User: The target is a type II toxin-antitoxin system HicB family antitoxin.

Target sequence: MKFTIIIEEGEDGYLLSEVVELSGCRSQAKSYEELIRRTRKAILVYLEAEKPQRLTRFVGIRQIDVEA

Starting antibody Fv, numbered sequentially along each chain: VH: EVQLVESGGGLVQPGGSLRLSCAASGFTISSYEMNWVRQAPGKGLEWVGFIYYFASRVTTEYSTSVKGRFTISRDNSKNTLYLQMNSLRAEDTAVYYCARAAYYPSPDFWGQGTLVTVSS VL: DIQMTQSPSSLSASVGDRVTITCRASSSVAEVHWYQQKPGKAPKLLIYDDDKLESGVPSRFSGSGSGTDYTLTISSLQPEDFATYYCQQYLGNRYTFGQGTKLEIK

The predicted pose of the binder on its target:
């Protein structure tokens, strides 16, 4: 089973994750490797209590440049 | 140096409203999860709710005991967190702390608290 | 909601004793954090993510556990460790604290 993770860096250099398919399933860590490990752990615990939320088929996330 | 200072506590009647403030310094509140946690006199800690920014969205969540009655907001230009409390009840009597969570969902810095008393 | 039940509710111990406080979750949780609160003061984070020591916290404090059972251990109790201790969990955008354990030092 695949999950979509959004990852951002906070002001203090902390890495933050949120799992798109699981509302409120988020983690933070000082390193990418630790963040992924913690995110996997959080997903597994979350799935013991709730089901994934997906109303449409996932096809991707992209960043595009817009000249302003 | 990180500092959180709560204010706005006081005596209020049941059914009344009160707004708490938490002034932050030493860090930018919009970059962190900010929490409200309360403690009734002589009792344990109870989470009230939080606010955070992620993926271009602001998210708030509340404990079931306050959801629908309390609203968390912030003013980033003043670096200040707010708790709007409506329809207050006697069981809302507590010291209210604001707290920052910088690493894992575990508040690492807490203010001194402000007392709210809900009594006739 | 997940309930966090601490044991014991209170205890007395002597300086130098090894003290263990337990926290049991009503169902599996991802991680547990521990706080110390002295009378009239705000809580202070001691242990985060089960077993990681917060900066500035003495090494006599340690945490362990997984699933539903978690412990905080003070290896050699000091006079300044008189306080109330709380465990806390997070799951699905919700925080839950244990009811607290009051530690008195003789």
């Amino acid at each position: 089973m695949k999950f979509t993770i959004i990852i951002e860096e906070g002001e203090d250099g902390y890495l933050l994750s949120e799992v798109v398919e699981l509302s409120g399933c988020r983690s933070q860590a000082k390193s990418y490797e630790e963040l992924i490990r913690r995110t996997r752990k959080a997903i597994l615990v979350y799935l013991e209590a709730e089901k994934p939320q997906r109303l449409t088929r996932f096809v991707g996330i992209r960043q595009i440049d817009v000249e302003a | 140096e990180v500092q959180l200072v709560e204010s706005g506590g006081g005596l209020v009647q049941p059914g009344g409203s009160l707004r708490l403030s938490c002034a932050a310094s030493g860090f930018t509140i919009s970059s962190y999860e900010m929490n409200w946690v309360r403690q009734a006199p002589g009792k344990g800690l109870e989470w009230v709710g939080f606010i955070y920014y992620f993926a271009s969205r602001v998210t708030t969540e509340y404990s079931t005991s306050v959801k629908g009655r309390f609203t968390i907001s912030r003013d980033n230009s003043k670096n200040t967190l707010y708790l709007q409390m409506n329809s207050l009840r006697a069981e809302d009597t507590a010291v209210y702390y604001c707290a920052r969570a910088a690493y894992y969902p575990s508040p690492d810095f807490w203010g001194q608290g402000t007392l709210v008393t809900v009594s006739s | 909601d997940i309930q966090m039940t601490q044991s014991p509710s209170s205890l007395s111990a002597s300086v130098g004793d090894r003290v263990t406080i337990t926290c049991r979750a009503s169902s599996s949780v991802a991680e547990v954090h521990w706080y110390q609160q002295k009378p009239g003061k705000a809580p202070k984070l001691l242990i985060y993510d089960d077993d990681k020591l917060e900066s500035g916290v003495p090494s006599r404090f340690s945490g362990s556990g997984s699933g539903t059972d978690y412990t905080l251990t003070i290896s050699s109790l000091q006079p300044e460790d008189f306080a109330t201790y709380y465990c806390q969990q997070y799951l699905g955008n919700r925080y839950t604290f244990g009811q607290g354990t009051k530690l008195e030092i003789k």

Every structure and outcome here is computed, and none of these binders has been made or tested.

The first edit is heavy Arg57→Gly, in CDR-H2, where the arginine has no steady target contact. True or false: relative to the starting design, it would favor binding.

Model: False; it is predicted to disfavor binding. Glycine makes no contact either, though heavy Tyr103 gains hydrogen bonds to target Asp12 and Gln28. The contacts don't explain the loss; glycine may loosen the loop.

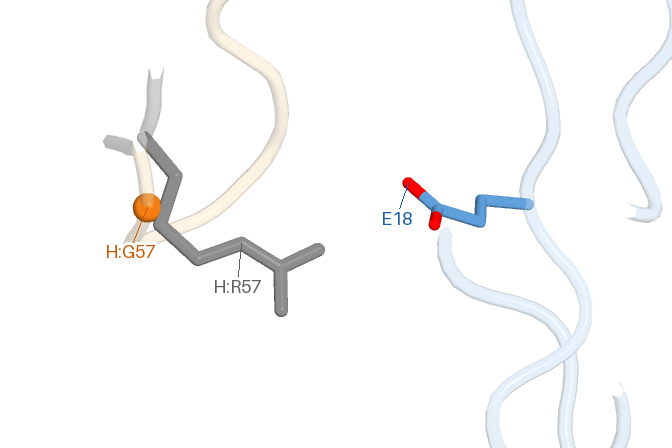
Heavy Arg57→Gly near target Glu18, with the old side chain gray, the new one orange and target residues blue. In every panel, a dashed line is a polar contact in that particular model; the description keeps to bonds found in a majority of the models.

User: Heavy Phe54 packs against target Ile6, Glu8, Leu16, Ser17 and Glu18. Does the Phe54→Tyr variant bind less well than the running best?

Model: Yes, less well in the prediction. Tyrosine hydrogen-bonds to the backbone of target Ile6 but stops packing against that residue, and heavy Ser31 loses its packing on target Glu11. This partly hydrophobic patch probably suits a ring without a hydroxyl.

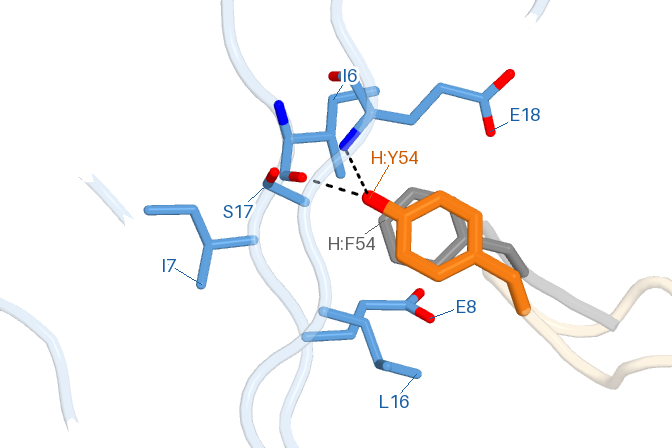
Heavy Phe54→Tyr with target Ile6, Glu8, Leu16 and Glu18.

User: Next come heavy Tyr32→Lys, heavy Tyr52→Glu and light Asp49→Val. The old residues respectively hydrogen-bond to target Asp12, rest on target Arg26 and form a salt bridge with target Arg38. Claim: this variant is a better binder than the running best. Agree or disagree?

Model: Disagree; it is predicted to bind worse. Heavy Lys32 and Glu52 form salt bridges with target Asp12 and Arg26, but light Val49 only grazes target Arg38. The new charge pairs may not repay the lost bridge and rings, though no edit can be singled out.

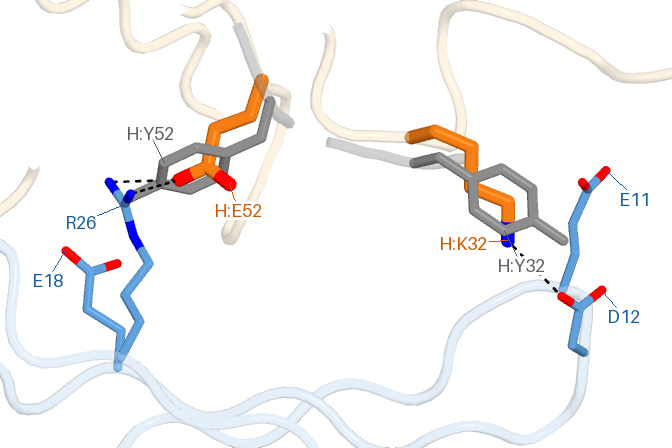
Heavy Tyr52→Glu and Tyr32→Lys with target Asp12 and Arg26.

User: Consider heavy Tyr32→Arg, Tyr52→Pro and Tyr103→Leu. These tyrosines touch target Asp12, Arg26, and Tyr14 with Lys30, respectively. True or false: the edits would favor binding over the running best.

Model: False; predicted binding is far worse, and no reliable pose emerges. Losing three aromatic rings may remove too much packing, and proline could distort CDR-H2.

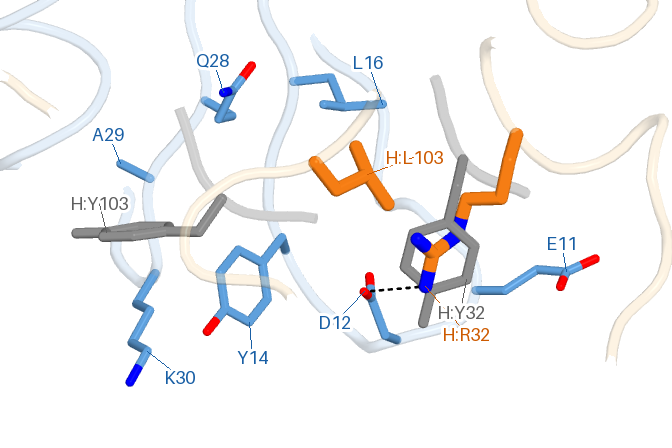
Heavy Tyr103→Leu and Tyr32→Arg with target Asp12, Tyr14 and Lys30.

User: Now take heavy Tyr103→Glu, light Tyr90→Asn and light Asn93→Ser. Heavy Tyr103 lies against target Tyr14 and Lys30, light Tyr90 hydrogen-bonds to target Gly24 and Arg26, and light Asn93 rests on that glycine. Does this variant bind less well than the running best?

Model: Yes, far less well by prediction. The complex is too uncertain to read contacts from. Altering CDR-H3 and CDR-L3 together plausibly weakens two anchors at once.

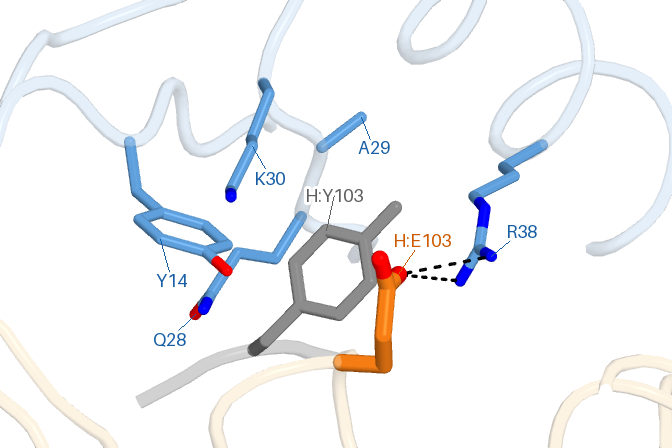
Heavy Tyr103→Glu with target Tyr14 and Lys30.

User: Heavy Ala55 touches target Ile6, and its backbone hydrogen-bonds to target Glu8. Claim: the Ala55→Asn variant binds better than the running best. Agree or disagree?

Model: Disagree; it is predicted to be about equal. Asparagine keeps both contacts, probably because a backbone bond asks little of the side chain. The starting design remains the running best.

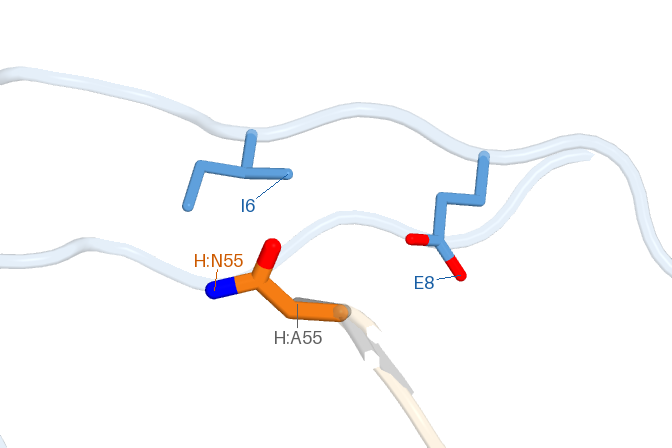
Heavy Ala55→Asn with target Ile6 and Glu8.

User: Heavy Pro105, in CDR-H3, only brushes target Arg38. True or false: relative to the running best, Pro105→Leu would favor binding.

Model: True, in the prediction. Leucine packs against target Arg26. Its longer side chain probably covers more surface, and removing proline frees a backbone NH for hydrogen bonding. The edit is carried forward.

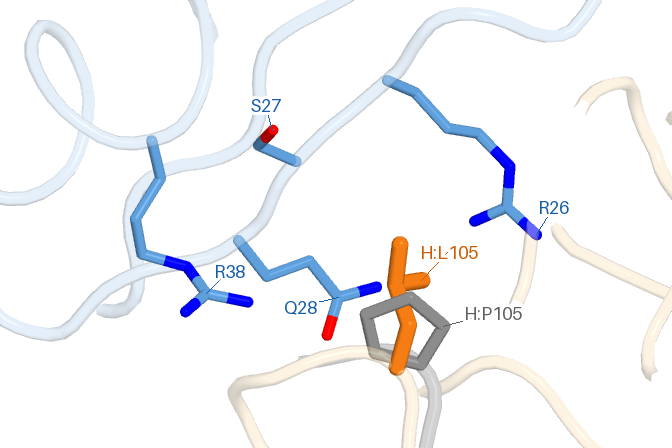
Heavy Pro105→Leu with target Arg26, Gln28 and Arg38.

User: Light Asn93 sits against target Gly24. Does the Asn93→Thr variant bind less well than the running best?

Model: Yes, predicted binding is much poorer. Threonine makes only glancing contact with the glycine, while heavy Arg57 gains a salt bridge to target Glu18. The contacts hardly explain so large a drop; a branched side chain may disturb the shape of CDR-L3.

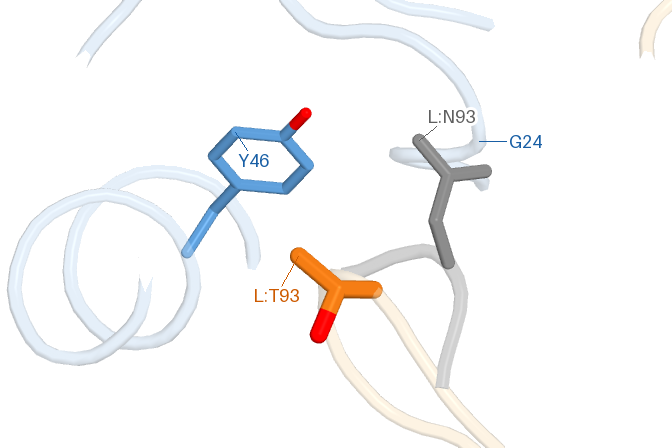
Light Asn93→Thr with target Gly24 and Tyr46, the old binder overlaid on the new pose.

User: Next are heavy Ala102→Ile and light Ala30→Val. The first alanine grazes target Gln28, and the second hydrogen-bonds through its backbone to target Lys41. Claim: this variant binds better than the running best. Agree or disagree?

Model: Agree, it is predicted to bind better. Heavy Ile102 reaches target Tyr14. Light Val30 keeps the backbone bond and packs against target Lys41, Ala42 and Val45, while light Gly92 gains a backbone bond to target Tyr46. Larger hydrophobic side chains likely fill space the alanines left open, though their shares can't be separated. Both edits are kept.

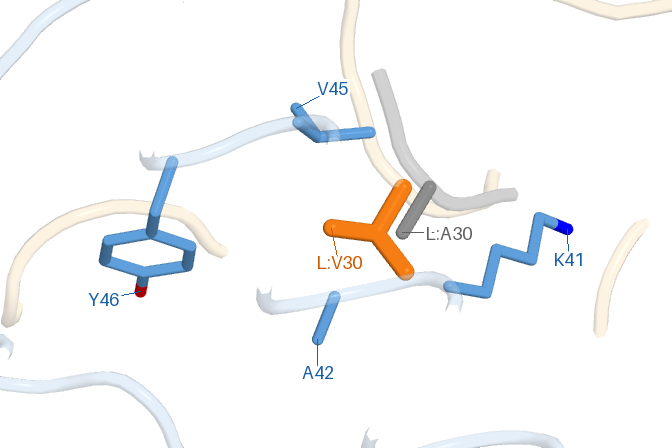
Light Ala30→Val with target Lys41, Ala42 and Val45.

User: Consider heavy Ser56→Gly, Tyr103→Lys and Pro107→Phe. The serine skims target Glu8, the tyrosine lies against target Tyr14 and Lys30, and the proline has no lasting contact. True or false: these edits would favor binding over the running best.

Model: True, as modelled. Heavy Lys103 still packs on target Tyr14 and makes a backbone bond to target Gln28; the other two add no contacts. Heavy Arg100 gains a salt bridge to target Asp12, and heavy Tyr104 gains packing on target Tyr14 and Gln28. Losses include the bridge from light Asp50 to target Lys41. CDR-H3 may settle into a better fit, but no single edit earns the credit. All three are carried forward.

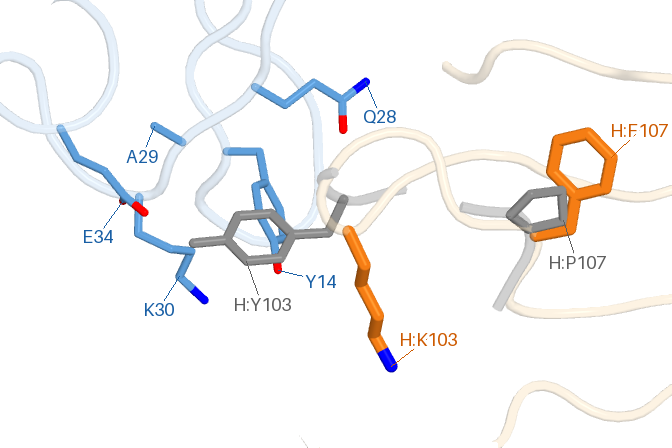
Heavy Tyr103→Lys and Pro107→Phe with target Tyr14, Gln28 and Lys30.

User: Now take heavy Tyr32→Phe, heavy Tyr52→Ile and light Gly92→Leu. The tyrosines hydrogen-bond to target Asp12 and Glu18, respectively, and the glycine lightly touches target Ser23, Gly24, Tyr46 and Glu50. Does this variant bind less well than the running best?

Model: No, about as well by prediction. Both tyrosine hydrogen bonds go: heavy Phe32 packs only on target Glu11, and heavy Ile52 just brushes target Arg26. Light Leu92 packs against target Tyr46 and Glu50, which may offset the losses. The running best is unchanged.

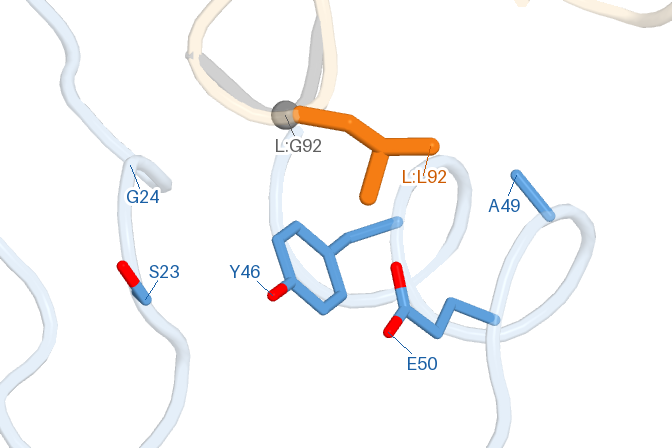
Light Gly92→Leu with target Tyr46 and Glu50.

User: Next come heavy Ser31→Arg, Tyr52→Arg and Ile102→His. The old residues touch target Glu11, Glu18 with Arg26, and Tyr14, respectively. Claim: this variant binds better than the running best. Agree or disagree?

Model: Disagree; the prediction is about equal. Heavy Arg31 still rests on target Glu11. Heavy Arg52 pairs with target Glu18 but sits near the like-charged target Arg26. Heavy His102 hydrogen-bonds to target Asp12, while heavy Tyr32 and Arg100 lose their hold on it. Gains and losses seem to cancel, and the edits are not kept.

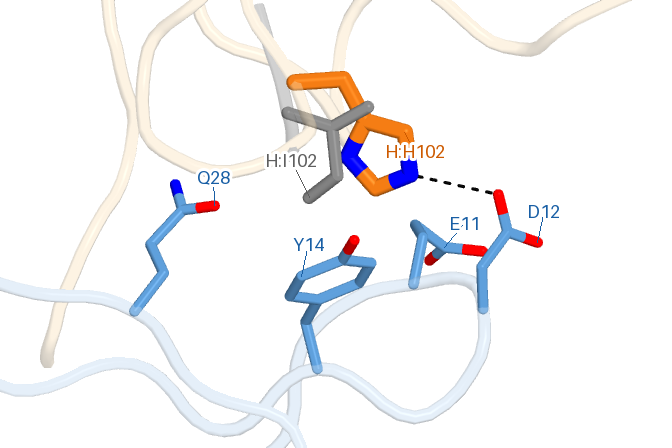
Heavy Ile102→His with target Glu11, Asp12 and Tyr14.

User: Light Tyr90 packs on and hydrogen-bonds to target Gly24 and Arg26. True or false: relative to the running best, Tyr90→Phe would favor binding.

Model: False; predicted binding is essentially unaffected. Phenylalanine loses both hydrogen bonds but stays against target Arg26, suggesting that the ring matters more than the hydroxyl. Tyrosine stays.

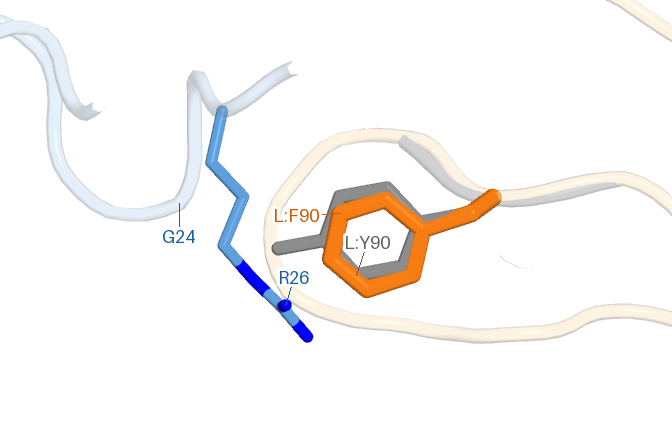
Light Tyr90→Phe with target Gly24 and Arg26.

User: Consider light Ser28→Trp, Val30→Glu and Leu91→Met. The serine hydrogen-bonds to target Glu48, the valine touches target Lys41, Ala42 and Val45, and the leucine also rests on target Val45. Does this variant bind less well than the running best?

Model: Yes, far less well in the prediction, and the pose shifts. Light Trp28 lies against target Arg37, Arg38 and Lys41, light Glu30 pairs with target Arg38, and light Met91 covers target Lys41, Ala42 and Val45. Heavy Ser31 and Tyr32 lose contacts with target Glu11 and Asp12. Added bulk and a charge at a hydrophobic patch may together displace the antibody.

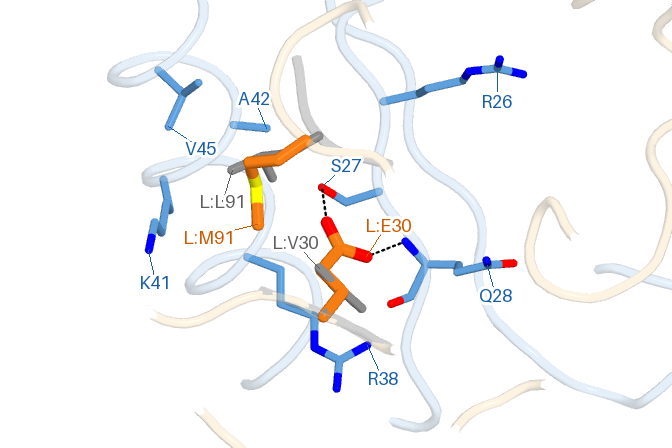
Light Val30→Glu and Leu91→Met with target Arg38, Lys41, Ala42 and Val45, the old binder overlaid on the new pose.

User: Heavy Arg100 forms a salt bridge with target Asp12. Claim: the Arg100→Leu variant binds better than the running best. Agree or disagree?

Model: Disagree; it is predicted to bind worse. Leucine makes no steady contact. Heavy Ser31 gains a hydrogen bond to target Glu11, but heavy Tyr32 loses its bond to target Asp12, and heavy Ile102 comes away from target Tyr14. The salt bridge probably steadies those neighboring contacts.

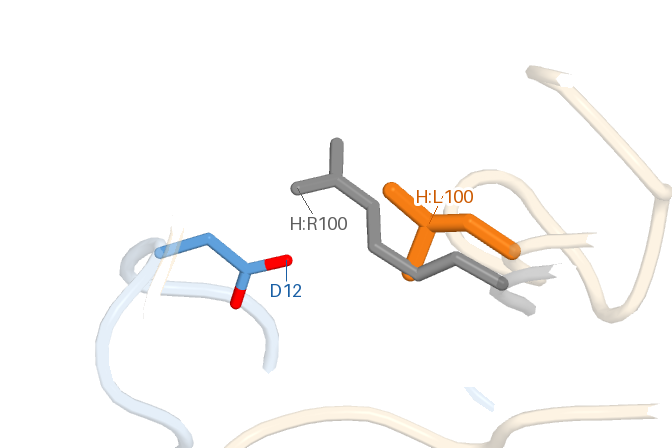
Heavy Arg100→Leu with target Asp12.

User: Which design is best overall, and what does this target want from a binder?

Model: The best carries heavy Ser56→Gly, Ala102→Ile, Tyr103→Lys, Pro105→Leu and Pro107→Phe, plus light Ala30→Val. It is predicted to bind far better than the starting design, with a confidently modelled interface.

Its sequence is: VH: EVQLVESGGGLVQPGGSLRLSCAASGFTISSYEMNWVRQAPGKGLEWVGFIYYFAGRVTTEYSTSVKGRFTISRDNSKNTLYLQMNSLRAEDTAVYYCARAIKYLSFDFWGQGTLVTVSS VL: DIQMTQSPSSLSASVGDRVTITCRASSSVVEVHWYQQKPGKAPKLLIYDDDKLESGVPSRFSGSGSGTDYTLTISSLQPEDFATYYCQQYLGNRYTFGQGTKLEIK

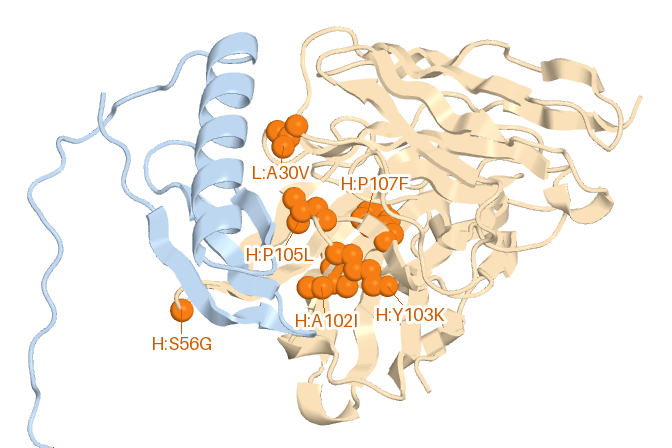
The final complex, with the target pale blue, the binder pale orange and side chains that differ from the start as orange spheres.

On the heavy chain, the predictions favor phenylalanine at 54, against target Ile6 and Leu16, and arginine at 100, paired with target Asp12. They favor leucine over proline at 105. In the final model, positions 103 to 105 make backbone bonds to target Gln28, while Ile102, Lys103 and Tyr104 pack around target Tyr14.

On the light chain, they favor an aromatic ring at 90 against target Arg26, asparagine at 93 beside target Gly24, and, on evidence from combined edits, modest hydrophobic residues at 30 and 91 over target Val45. Acidic residues meet the target's arginines: heavy Glu33 pairs with Arg26, and light Glu31 and Asp49 with Arg38.

The predictions argue against tyrosine at heavy 54, glycine at heavy 57, leucine at heavy 100 and threonine at light 93. They also disfavor removing several interface rings at once or combining bulk and charge in CDR-L1. New salt bridges and hydrogen bonds often fail to improve predicted binding when existing contacts are lost in exchange.